Engineer: The target is a chemotaxis phosphatase CheX-like domain-containing protein from Pirellulaceae: MTTASSSIPAEEVGSFFHNLLGLQIKAVDCDGEVAAAAVAVYNDGEGNPAGYIVTDVACAAILGAGLTQIPPGIVKDSIKDGKIAENLCENVGEVFNIAVNLLPSHQSRHFVLQGAEYDGSSELPSADKITLDQSFELDVQRYGKGKMRLIQC

The starting design is an 82-residue minibinder: MSREELRELVEKARELIDSVTPEDRRRFVGLMRKIIAEFKGLGLISDSFDKFAEAILDIPDTSEAYQDKLRRFVFHVEMRLR

Predicted complex (target, then binder):
Amino acid sequence: MTTASSSIPAEEVGSFFHNLLGLQIKAVDCDGEVAAAAVAVYNDGEGNPAGYIVTDVACAAILGAGLTQIPPGIVKDSIKDGKIAENLCENVGEVFNIAVNLLPSHQSRHFVLQGAEYDGSSELPSADKITLDQSFELDVQRYGKGKMRLIQC
Amino acid sequence: MSREELRELVEKARELIDSVTPEDRRRFVGLMRKIIAEFKGLGLISDSFDKFAEAILDIPDTSEAYQDKLRRFVFHVEMRLR
């Protein structure tokens, strides 16, 4: 509990997506579970999975639509369908290409996006390997609220 | 062009974001076009980035959204180059 381990201020997460999307964004820490509707996996400099970004359907759809300012109806449809609209997946992937910069990196841990899955099939690391596990609720201007979980091993 | 030289171009673009002079705006557009061309040459273009870049090239400098789109562009390319 007294270690100086890194943690990510919610304000930094909000500022990051504000800069990426050009939208007002409020990010707050949240304790609730984040359904694994989209999972991006990042490898460390040795090629091992060591970073993860997990979002629910709403968050993935919001960020994907926000990237190219697609009207919010696609987010509502994705939530109703319980899955990210197919035509948002490329945008969400580009968000994940950039969002690697949210994961704390250290001297030997340059994270590189391995890939992303949108069908809920991704395996998350076991709890004993996790060194950072933070969840956020993002309230995104025009698009609504969604949840994101950042995991580092 | 090398990635390091490209980072230098992006830094120059960042310095011009808040300029109000027409000359600096023209310089920024010139830098934007060069950065986009170099990204394409390095294979860093995605379909989403390509659509975003095309939209930026078409925006009139009198648009209310102009400055915000410049900031988004520079942030996006900075993050792709890190």

How does it sit?

Analyst: Every structure and binding outcome here is computed, not measured. The binder's fourth helix lays R72, F75, H76, M79 and R80 across a mostly helical site that includes target F16, L20, L21, E94 and I98. Binder S46 and S48 add hydrogen bonds alongside. Each round is compared with the reference, the best design so far.

Engineer: What about M79V? That methionine rests against target F16, I98 and N101, and its backbone hydrogen-bonds to N101.

Analyst: The predicted effect is strongly negative, with no reliable placement on the target. Short, branched valine probably cannot span those residues.

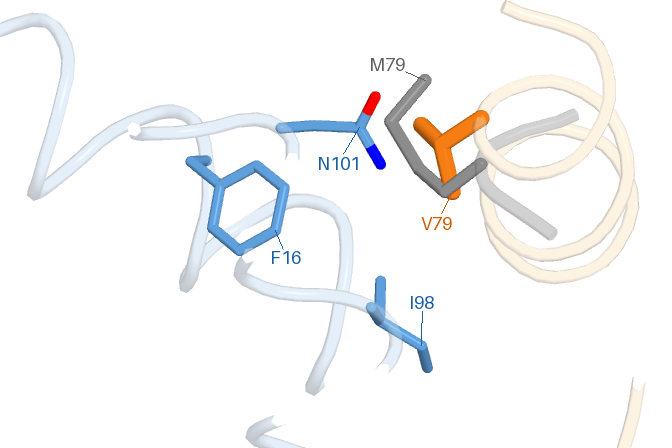
M79V near target F16, I98 and N101, with the old side chain gray, the new one orange and target residues blue. The close-ups each come from a single predicted structure, whose polar contacts are dashed; only those that persist from model to model count as bonds in the text.

Engineer: And M79F, at the same spot?

Analyst: It is predicted to bind much worse, again without a dependable pose. With both a smaller and a bulkier replacement losing, methionine's slender flexibility seems to matter.

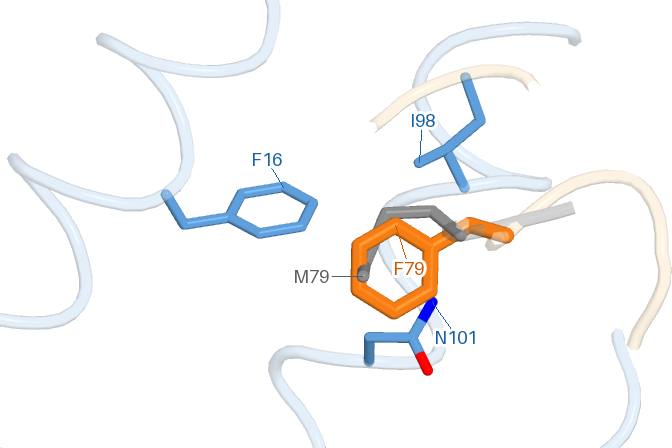
M79F near target F16, I98 and N101.

Engineer: F75L replaces the ring lying against target F16, N19 and L20.

Analyst: That has a large negative predicted effect, and the pose becomes uncertain. Leucine is hydrophobic too, but likely lacks the broad face needed to cover this patch.

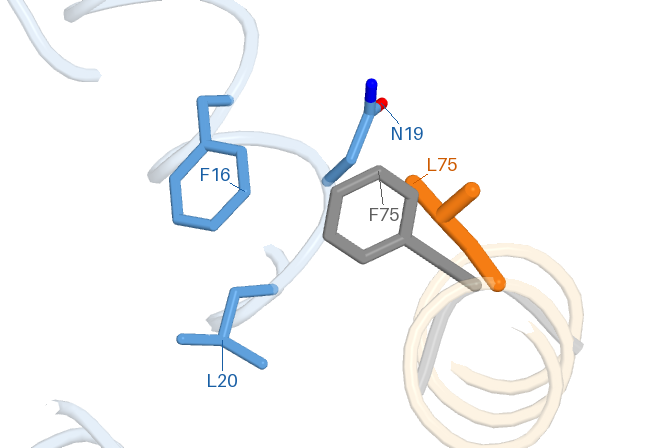
F75L, overlaid on the earlier design's pose, near target F16, N19 and L20.

Engineer: How about S48N+D68Q? S48 hydrogen-bonds to target N91 and touches E94; D68 makes no lasting contact.

Analyst: The pair is predicted to bind worse and has no trustworthy pose. Asparagine may crowd serine's spot, though this round cannot separate the changes.

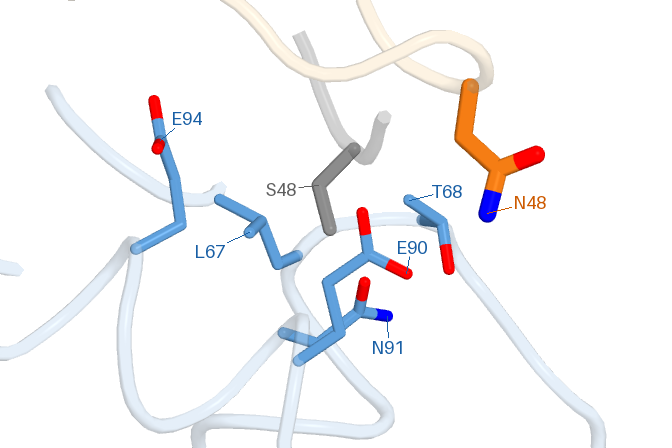
S48N near target E90, N91 and E94.

Engineer: Take R72F. The arginine hydrogen-bonds to the backbone of target L20, L21 and L67, and leans on L21 and G22.

Analyst: Predicted binding is far worse, with placement unresolved. Arginine's tip can donate hydrogen bonds to several backbone carbonyls at once, which phenylalanine cannot.

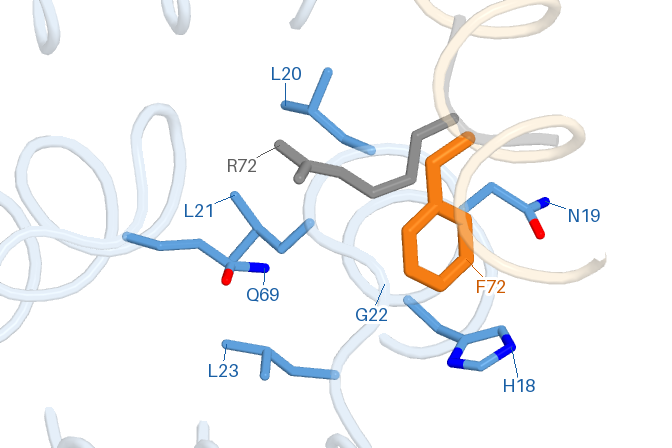
R72F, overlaid on the earlier design's pose, near target L20, L21 and G22.

Engineer: What does D24A do? That aspartate, in the second helix, has no regular contact with the target.

Analyst: The predicted effect is strongly negative, and no convincing pose emerges. The contacts don't explain it.

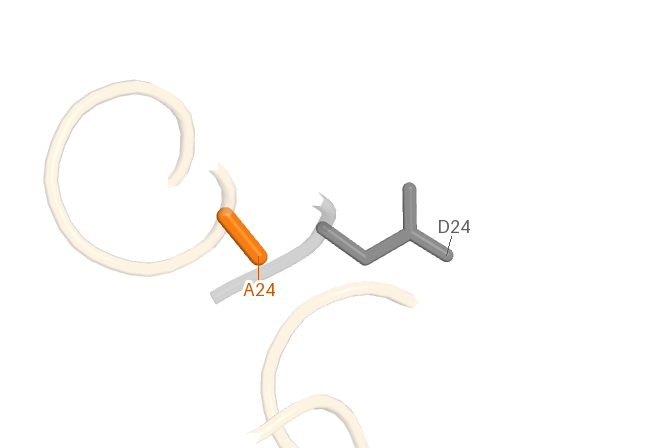
D24A, with no target residue close enough to draw.

Engineer: Consider D47E+R82F. D47 sits near the like charge of target E90, and R82 touches target N101.

Analyst: Together they are predicted to bind worse, with an unsettled pose. Glutamate keeps the potential repulsion, but either change could be responsible.

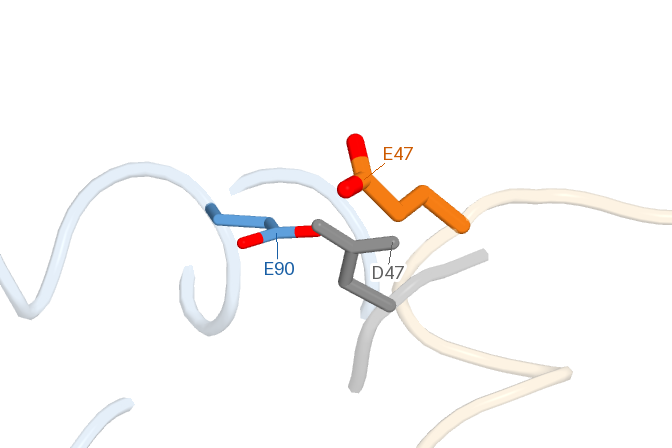
D47E near target E90.

Engineer: And S46H+R72Y? S46 hydrogen-bonds to target E94, while R72 holds that stretch of target backbone.

Analyst: The predicted effect is negative, and the binder cannot be placed reliably. Tyrosine probably cannot reproduce arginine's bonds; histidine's share is unknown.

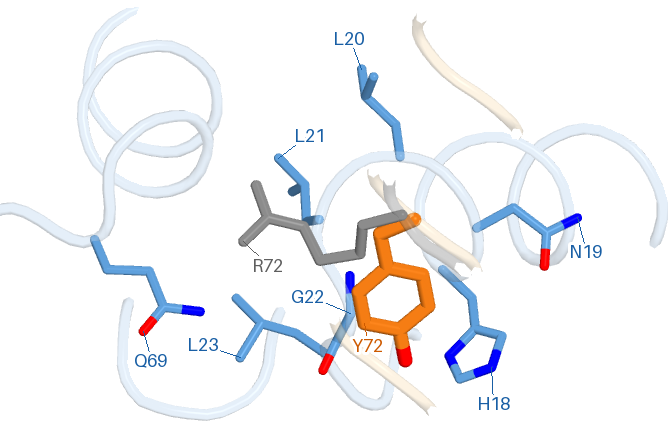
R72Y, overlaid on the earlier design's pose, near target L20, L21 and G22.

Engineer: S48E+R72K changes the serine bonded to target N91 and that same arginine.

Analyst: This variant is predicted to bind much worse and lacks a credible pose. Lysine keeps the charge without arginine's flat, forked tip, and glutamate brings an acid near target E90 and E94. Either could hurt.

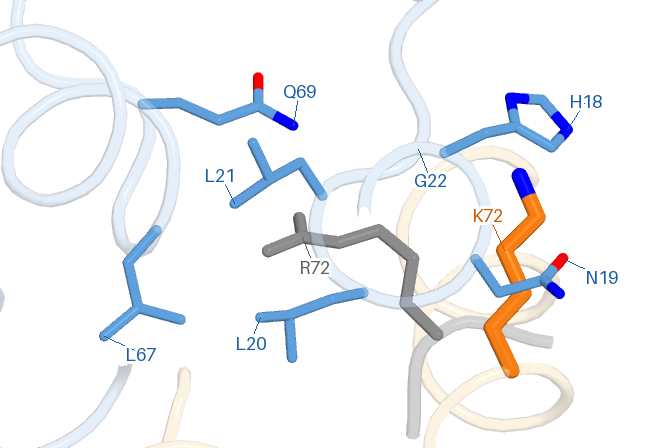
R72K near target L20, L21, G22 and L67.

Engineer: What about I56T? The isoleucine, in the third helix, has no persistent target contact.

Analyst: The predicted effect is large and positive, so this becomes the reference. Threonine stays off the target too, but binder F49 now meets target L67, F52 meets T68, and S46 meets E90. Binder S46 loses a hydrogen bond to target E94, and S48 stops touching it. The third helix may be settling differently, an indirect effect.

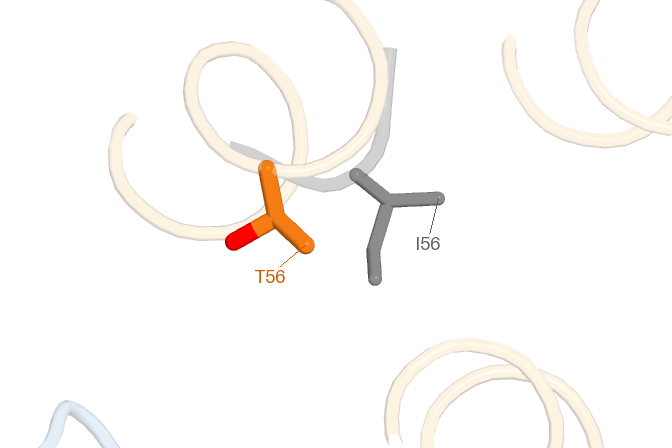
I56T, with no target residue near enough to show.

Engineer: On that background, F75I swaps the ring against target F16, N19 and L20.

Analyst: It is predicted to bind far worse, with a doubtful pose. As with leucine, a smaller aliphatic side chain seems a poor substitute for the ring.

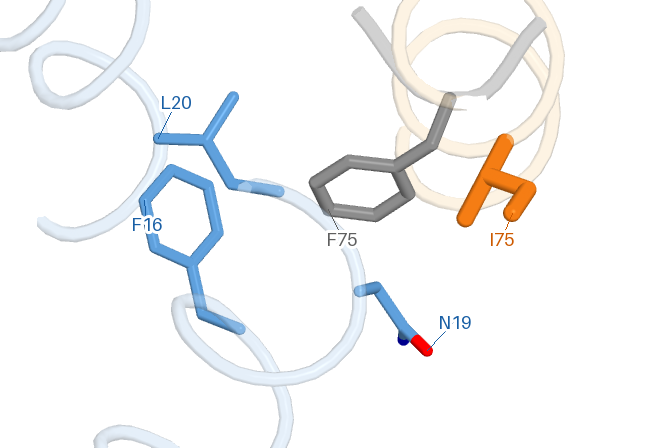
F75I near target F16, N19 and L20.

Engineer: And R80F? The arginine began with a salt bridge to target E94, but in the reference it rests against N97.

Analyst: The predicted effect is sharply negative, leaving no dependable pose. A rigid, nonpolar ring probably suits this partly polar, acidic edge poorly.

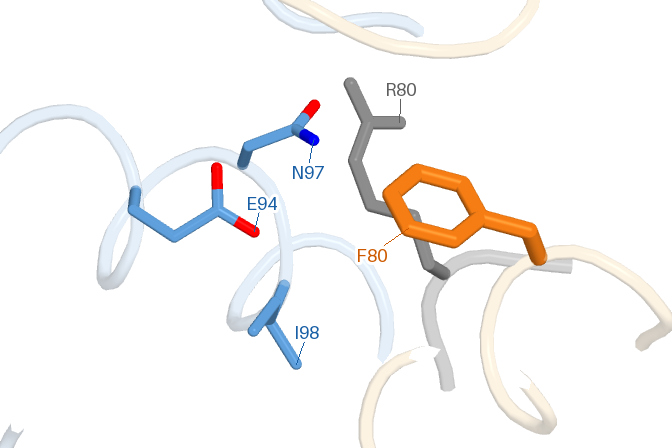
R80F near target E94, N97 and I98.

Engineer: How does D24F+S46I fare? D24 stays off the target; S46 touches target E90, and its backbone hydrogen-bonds to E94.

Analyst: The pair is predicted to bind better and is carried forward. I46 lies against target E90, N91 and E94, perhaps covering their side-chain stems. Binder D47 loses a backbone bond to target E90, but also escapes its like charge. F24 makes no lasting contact, yet neither change can take sole credit. Evidently position 24 need not be acidic.

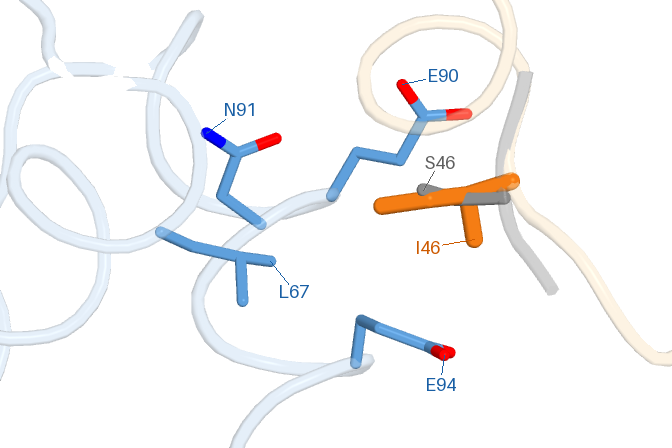
S46I near target L67, E90, N91 and E94.

Engineer: What of F49Y+D68Q? F49 touches target L67, and D68 still has no regular partner on the target.

Analyst: The predicted effect is positive, making this the reference. Y49 keeps the L67 contact, Q68 gains none, and binder R80 shifts from target N97 to I98. The contacts offer no clear cause. D68Q also appeared in a losing pair, so its own contribution is unresolved.

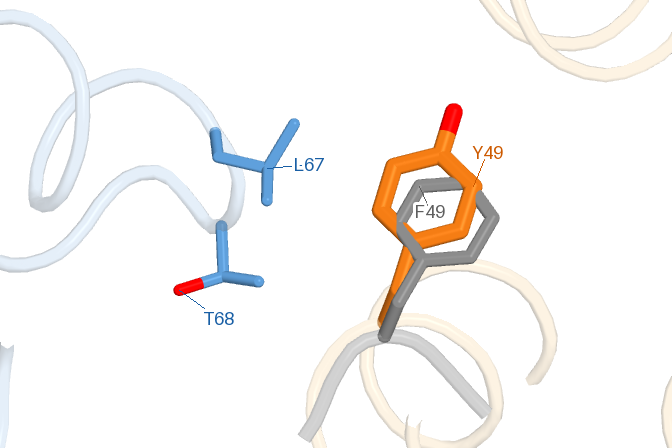
F49Y near target L67 and T68.

Engineer: H76Y replaces a histidine that hydrogen-bonds to target E94 and presses against E94 and I98.

Analyst: The predicted effect is neutral, and the reference keeps histidine. Tyrosine makes the same contacts, suggesting that either ring with a hydrogen-bond donor serves.

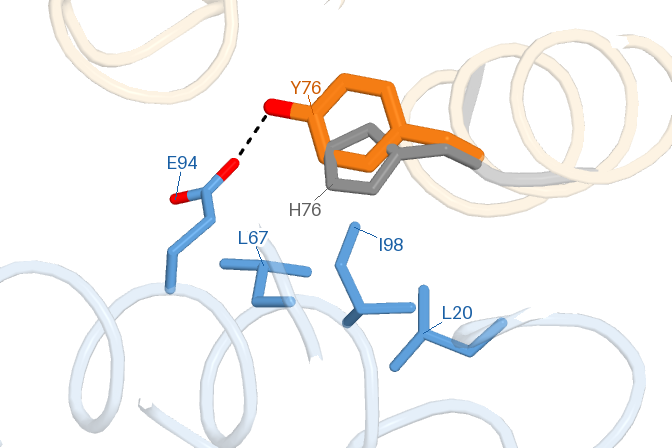
H76Y near target L20, L67, E94 and I98.

Engineer: And L70M+R82N? L70 has no consistent target contact, and R82 only grazes target N101.

Analyst: This is predicted to bind much worse. N82 gains a hydrogen bond to target N101, binder R80 touches target N97 again, and M70 stays off the target. Those contacts don't explain the loss, though methionine might disturb the binder's own packing.

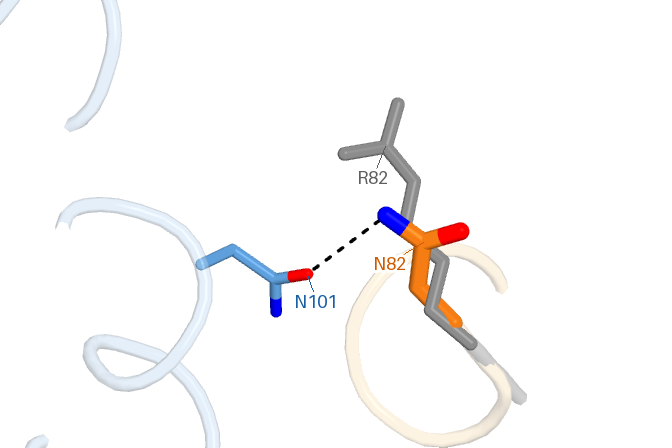
R82N near target N101.

Engineer: Which design comes out best?

Analyst: The one carrying D24F+S46I+F49Y+I56T+D68Q, predicted to bind far better than the start, with a confidently modelled interface: MSREELRELVEKARELIDSVTPEFRRRFVGLMRKIIAEFKGLGLIIDSYDKFAEATLDIPDTSEAYQQKLRRFVFHVEMRLR

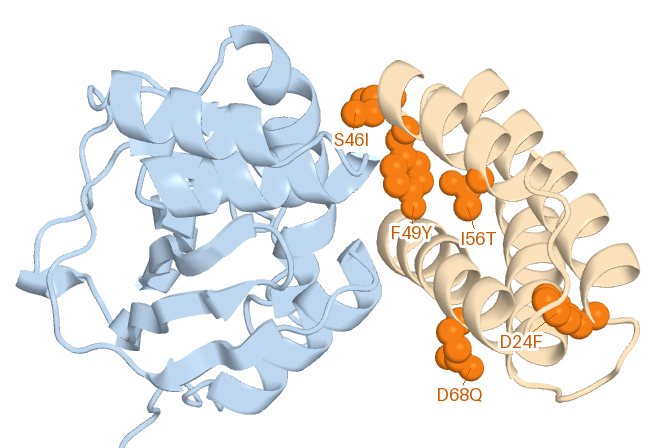
The final complex, target pale blue and binder pale orange, with side chains that differ from the start as orange spheres.

Engineer: So what does this target want from a binder?

Analyst: The predictions favor keeping the fourth helix's contact face. That means arginine at 72 for the backbone of target L20, L21 and L67, phenylalanine at 75 over target F16, N19 and L20, and flexible methionine at 79 against target F16, I98 and N101. Binder position 76 takes histidine or tyrosine to bond with target E94, and 80 prefers arginine to phenylalanine.

Alongside, the favored design has isoleucine at 46 against target E90 and E94, a small serine at 48 bonded to N91, and rings at 49 and 52 against target L67, T68 and Q69. Threonine at 56 appears to support this indirectly.

The predictions argue against rings at 72, 79 or 80, valine at 79, and leucine or isoleucine at 75. They also caution against assuming that an added hydrogen bond guarantees a gain, or that positions away from the target are free to change.